Mutational analysis of a minibinder directed against UreE

The target was the urease accessory protein UreE from Alphaproteobacteria.

Target sequence: MRRATEIVPAGSWPEGEAVASVTLAFDDRHRRRLRLIDDGGGEFLLDLADVARMNEGDGLRLEDGGIVQVRAAEEDVIDVRCRDLQATARVAWHIGNRHIPIQVLDDGGLRIRADHVIADMVSRLGAETEAKRAPFSPEPGAYAEGGGGGHHHDH

Starting minibinder sequence: SSLEERVLAILEKLKGKSEAVGFFAKDLQNFRKNILEAMRAGNKEKLEDFYEVTAKTYKDLVEELEKEGFLEAAKKAKEFLERILADPEEAYQ

The predicted pose of the binder on its target:
């Protein structure tokens, strides 16, 4: 089985050179080792040294030199919009206090994976919610440095 | 029941205490499923690949468990790692 051992960042490699693409939800784009099936049905192994985050447009370099392009799958999400920045900050704090991943949208809204309990909570706090299908790319937390450094190392 | 199942159960309890252990647990659960599926299909080439990455992942897990002070979990994970390295087919019987 072929192995992908390196991530090539989006924009640093010619997209026309991809030999395949793979479409992944966030849980499968934040990993170290996993058997993957590309969009053409071909199997390969993700085999990275550390947990890494794979973004839309990144390339997974195979040991034979080919590149598999990463695409972010649409997922069931809820977009959360608040009246103002103070309300947004309070809602984000409540979501974060439950250790739930949040994406901060370009317009200042919040995105979470679909969860009716959390949707009810944010509605009680006065937020508007919109259930939809969209890519999910949550904010990196302390663990986001796992691909570039160890949060649990003693220094 | 099996030694690996006992190891994975220990890791499941540690997920709340260590995010890093949680990632290892998820990867190993997936590879266990892949191994059992490949065994049922009789696919020796896939089994070799899965045994190799599983052993690699257990080596990394043992290091992480020791670093974090989960020494009993590390001992149990190392016990299973030694079985994979000695005879992976027997380890998954």
């Amino acid at each position: 089985m072929r192995r992908a051992t390196e991530i090539v960042p989006a924009g640093s490699w010619p997209e026309g050179e991809a030999v395949a693409s793979v479409t992944l939800a966030f849980d499968d784009r934040h990993r170290r080792r996993l058997r993957l099936i590309d969009d053409g049905g071909g199997e390969f192994l993700l085999d990275l040294a550390d947990v890494a985050r794979m973004n839309e447009g990144d390339g997974l370099r195979l040991e034979d030199g080919g590149i598999v392009q990463v695409r972010a799958a649409e997922e069931d999400v809820i977009d959360v919009r608040c009246r103002d920045l103070q309300a947004t900050a309070r809602v984000a704090w409540h979501i974060g206090n439950r250790h739930i991943p949040i994406q901060v949208l370009d317009d200042g809204g919040l995105r979470i994976r679909a969860d009716h309990v959390i949707a009810d909570m944010v509605s009680r706090l006065g937020a508007e919610t919109e259930a939809k299908r969209a890519p999910f790319s949550p904010e990196p937390g302390a663990y986001a440095e796992g691909g570039g450094g160890g949060h649990h190392h003693d220094h | 029941s099996s030694l690996e199942e006992r190891v994975l159960a220990i890791l499941e309890k540690l997920k709340g205490k260590s995010e890093a252990v949680g990632f290892f647990a998820k990867d190993l659960q997936n590879f266990r499923k892949n191994i059992l599926e490949a065994m049922r299909a009789g696919n020796k080439e896939k089994l070799e690949d899965f045994y190799e990455v599983t052993a690699k992942t257990y080596k990394d897990l043992v290091e992480e468990l020791e670093k974090e002070g989960f020494l009993e979990a590390a001992k149990k994970a190392k016990e299973f790692l030694e079985r994979i390295l000695a005879d992976p087919e027997e380890a998954y019987q």

All structures and binding effects described here were predicted by computation, and none was measured experimentally.

1. D87N was predicted to be neutral relative to the starting design, which remained the parent (the best design so far, on which each variant was built). Binder residue 87 lay in a loop and made no persistent contact with the target as either Asp or Asn. Removing a charge away from the interface appeared to matter little.

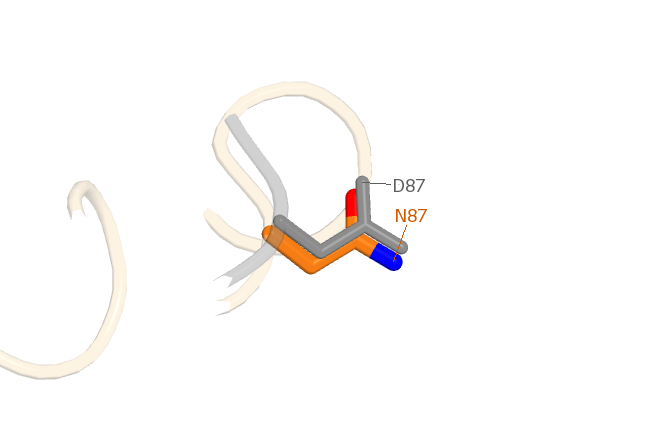
D87N, with no target residue near enough to draw; close-ups show the old side chain in gray, the new one in orange and any target residues in blue. In every panel, a dashed line is a polar contact in that particular model; some don't hold up in repeat predictions, and the text doesn't count them.

2. F31Y scored far below the parent and was discarded. Phe31, in helix 2 of the binder, had rested against Arg33, Leu34 and Leu45 on the target's strands, whereas the Tyr variant could not be placed reliably on the target. Tyrosine differs only by a hydroxyl group, so this largely nonpolar site may have lacked either the room or a hydrogen-bonding partner for it.

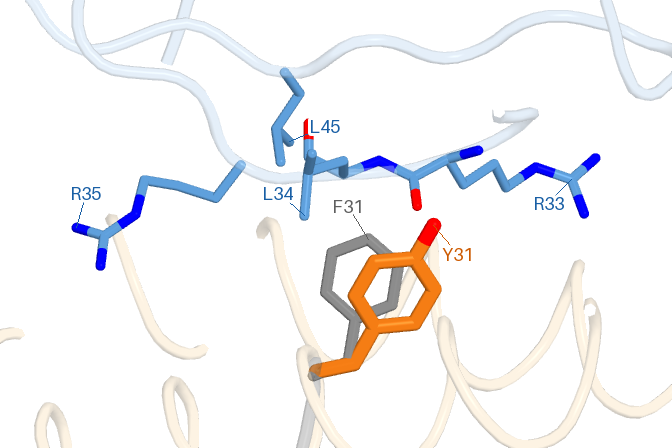
F31Y superimposed on the parent's pose, with target Arg33, Leu34, Arg35 and Leu45.

3. A86K was predicted to be harmless, but offered no advantage and was not retained. Neither Ala nor Lys at this position in binder helix 4 engaged the target consistently. Elsewhere, binder Val53 came into contact with target Arg33, without appreciable effect on the outcome.

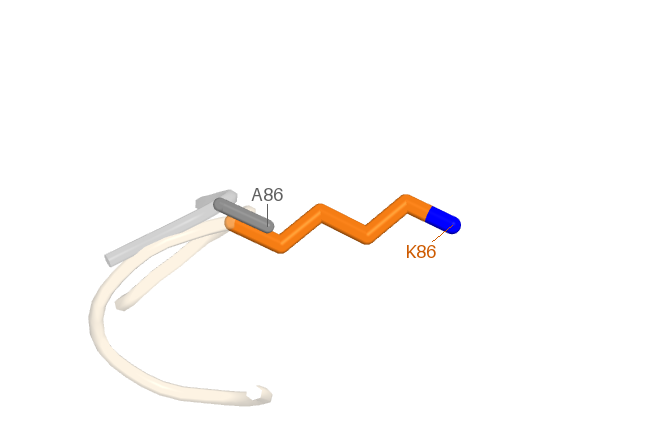
A86K, with no target residue within drawing range.

4. F31E was predicted to be strongly deleterious, and the parent was kept. The ring that had met target Arg33, Leu34 and Leu45 gave way to a carboxylate, and no dependable binding mode emerged. Although arginines lay nearby, burying a charge against leucines is generally costly. Together with F31Y, this suggested that the position needed a hydrophobic side chain without a polar tip.

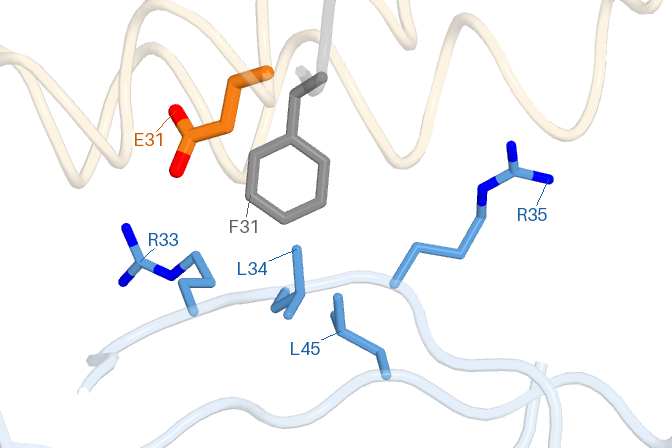
F31E beside target Arg33, Leu34, Arg35 and Leu45.

5. F23E underperformed the parent by a wide margin in silico and was dropped. Phe23, also in binder helix 2, had lain against the target loop residues His30 and Val51; with Glu, the placement of the binder became uncertain. A flexible, charged side chain was probably a poor substitute for a broad ring covering histidine and valine.

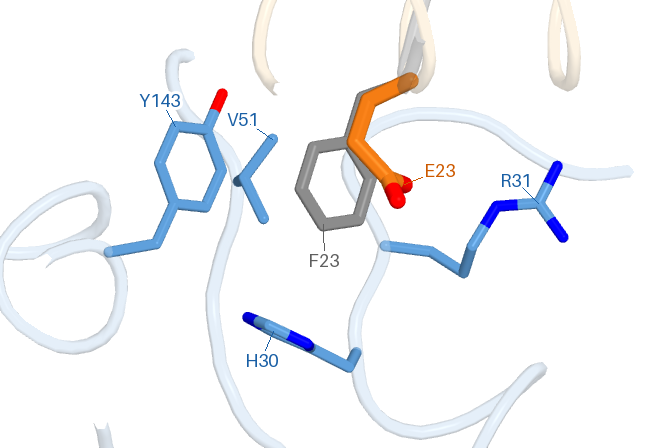
F23E overlaid on the parent's pose, with target His30, Arg31, Val51 and Tyr143.

6. E19W was expected to be a much weaker binder and was not carried forward. Glu19, in binder helix 2, had no lasting contact with the target, yet the Trp variant yielded no trustworthy pose. The contacts did not explain this result. The bulky indole may have crowded the region near target Tyr143 or disturbed the binder itself.

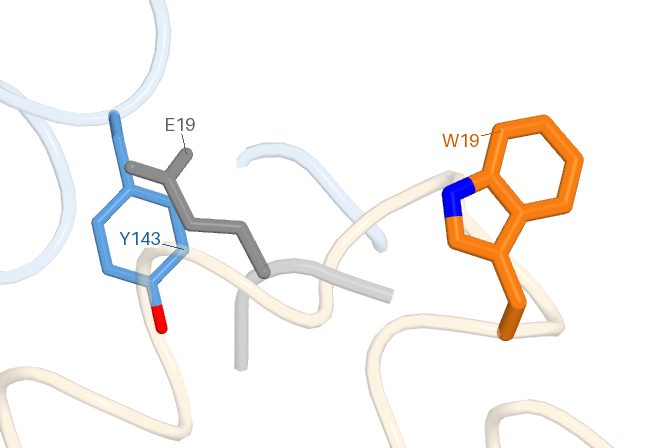
E19W placed on the parent's pose, near target Tyr143.

7. N34A scored well below the parent, which again stayed in place. Asn34, in binder helix 2, had only grazed target Arg35, whereas Ala packed against it and the binder shifted. Binder Glu37 gained a salt bridge to Arg35, and Val53 reached target Leu45. However, binder Phe23 left target His30 and Val51 for Arg31, and Phe24 lost target Arg32. Displacement of Phe23 plausibly outweighed the gains, illustrating that closer contact at the mutated site need not benefit the whole interface.

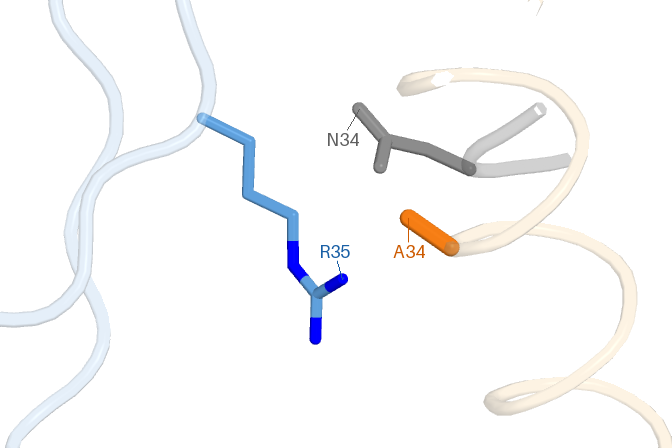
N34A next to target Arg35.

8. D60N was predicted to be very harmful and was rejected. Asp60, in binder helix 3, had formed a salt bridge with target Arg33, and the Asn variant could not be docked with any certainty. Since asparagine keeps nearly the same shape, the lost negative charge was the likely cause. The same exchange had been neutral at position 87, where it had no target partner.

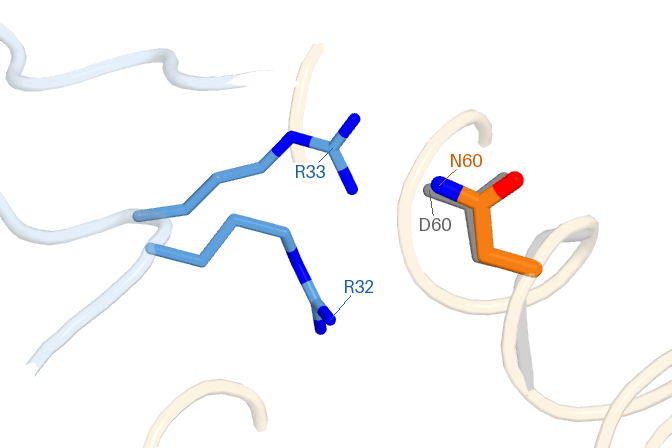
D60N superimposed on the parent's pose, with target Arg32 and Arg33.

9. K56E outperformed the parent in silico and became the new parent. Lys56, in binder helix 3, had formed a salt bridge with target Asp47, but sat close to the positive charges of Arg3 and Arg33, packing against the latter. Glu reversed this arrangement, pairing with Arg3 and Arg33 while lying near the similarly charged Asp47. The pose shifted, bringing binder Val53 against target Leu45, while binder Phe24 lost Arg32, Lys46 lost Met1 and Asp49 lost its salt bridge to Arg3. The net gain suggested that the arginines dominated the local electrostatics, making an acid the better match.

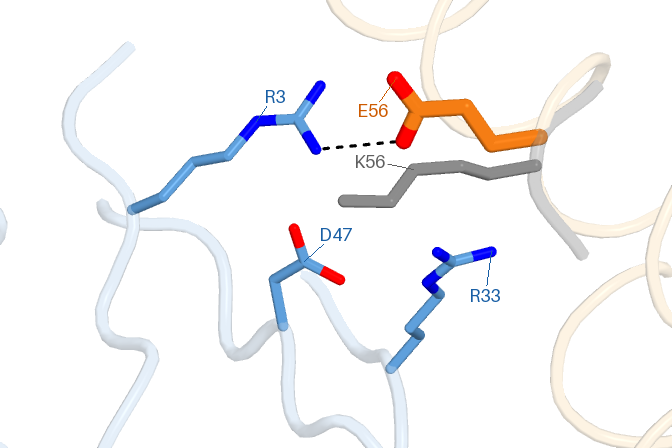
K56E among target Arg3, Arg33 and Asp47.

10. N30G, introduced into the K56E parent, was predicted to be beneficial and was carried forward. Asn30, in binder helix 2, had touched target Leu34, whereas Gly made no sustained contact. Instead, binder Lys26 gained a hydrogen bond to the backbone of target Asp27, and binder Asn34 settled against target Arg35. Glycine usually destabilizes helices, but here removing the side chain may have let the neighboring turns fit the target more closely.

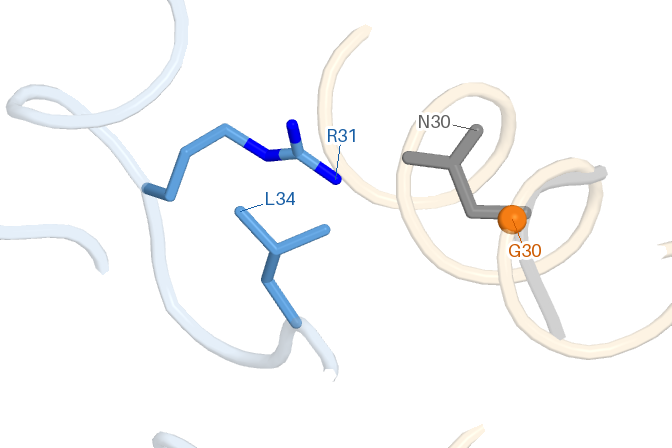
N30G with target Arg31 and Leu34.

11. K46F scored below the K56E/N30G parent and was not adopted. Lys46, in binder helix 3, had formed a salt bridge with target Glu43. Phe lay against both Met1 and Glu43 but could not pair with the carboxylate, and the added nonpolar contact apparently did not repay that loss.

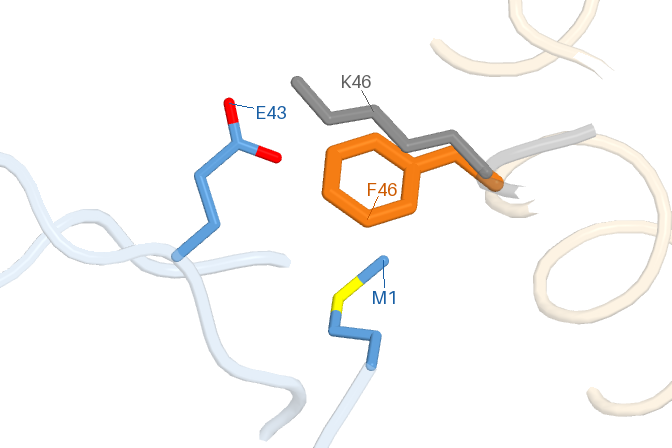
K46F beside target Met1 and Glu43.

12. D60N, now tested in the K56E/N30G background, was again predicted to be strongly deleterious and was discarded. In this parent, Asp60 formed salt bridges with target Arg32 as well as Arg33, and the amide once more left the complex without a reliable pose. Binder Glu56, although also paired with Arg33, evidently could not stand in for the missing charge.

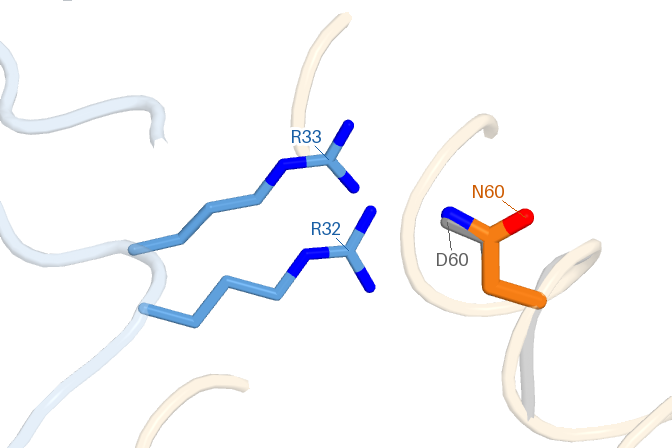
D60N overlaid on the K56E/N30G pose, with target Arg32 and Arg33.

13. F23V was expected to be a far weaker binder than the parent and was set aside. Binder Phe23 had spanned target His30 and Val51, whereas Val reached only Val51 and the pose moved. Taken with F23E, this implied that hydrophobicity alone was insufficient and that the reach or flat face of the ring mattered. Valine's low helix propensity may also have contributed.

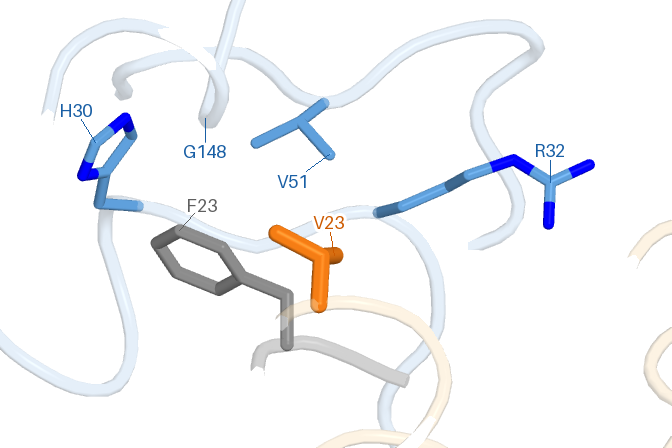
F23V with target His30, Arg32, Val51 and Gly148.

14. D60L underperformed the parent heavily in silico and was likewise dropped. Leu could not reproduce the salt bridges from binder Asp60 to target Arg32 and Arg33, and no well-defined complex was predicted. Polar and nonpolar uncharged replacements had thus fared similarly, supporting a need for negative charge at this position.

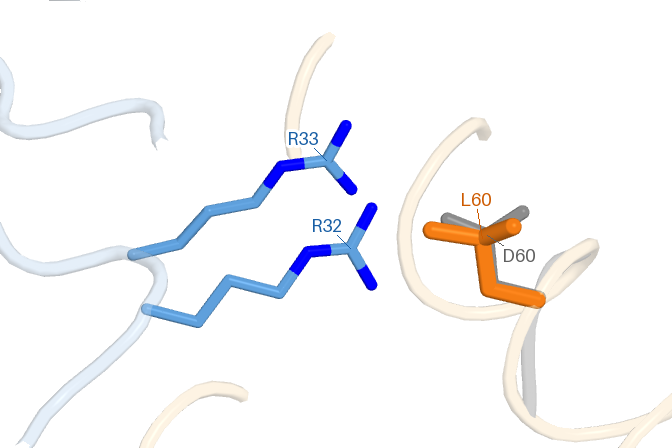
D60L placed on the parent's pose, with target Arg32 and Arg33.

15. T57A scored about level with the parent, which was retained. Thr57, in binder helix 3, had hydrogen-bonded to target Arg33; Ala simply packed against that residue, and binder Glu56 also lost its salt bridge to it. These polar interactions appeared dispensable, perhaps because Asp60 still paired with the arginine.

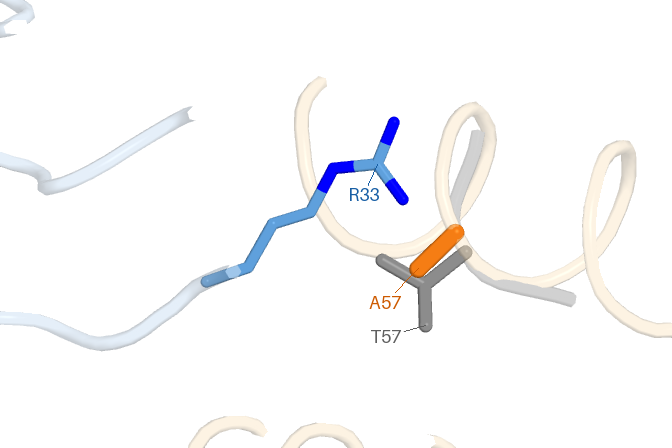
T57A next to target Arg33.

The best design overall was K56E/N30G, which scored far above the starting design and had a confidently predicted interface.

Final minibinder sequence: SSLEERVLAILEKLKGKSEAVGFFAKDLQGFRKNILEAMRAGNKEKLEDFYEVTAETYKDLVEELEKEGFLEAAKKAKEFLERILADPEEAYQ

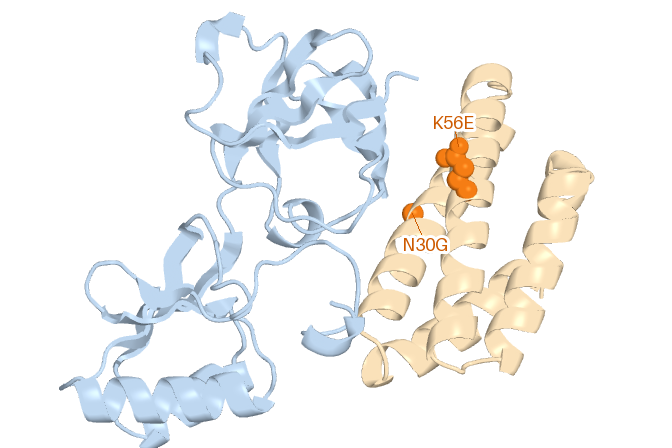
The final complex, with the target in pale blue, the binder in pale orange and the positions that differ from the start as orange spheres.

Overall, the predictions favored a binder that met this arginine-rich surface with aromatic packing from helix 2 and negative charge from helix 3. Phenylalanine was preferred at binder position 23, against target His30 and Val51, and at position 31, against Arg33, Leu34 and Leu45. Helix 3 was best served by Asp60 facing Arg32 and Arg33, Glu56 facing Arg3 and Arg33, and Lys46 facing Glu43. Glycine was favored over asparagine at position 30, while position 57 accepted Thr or Ala and the noncontacting positions 86 and 87 tolerated the mutations tried. Binder Lys26, Asp27, Asp49, Phe50, Glu52 and Val53 also contacted the target, but their importance was not tested. The predictions argued against polar groups at position 31, a small or charged residue at 23, loss of the charge at 46 or 60, a positive charge at 56, tryptophan at 19 and trimming Asn34 to alanine.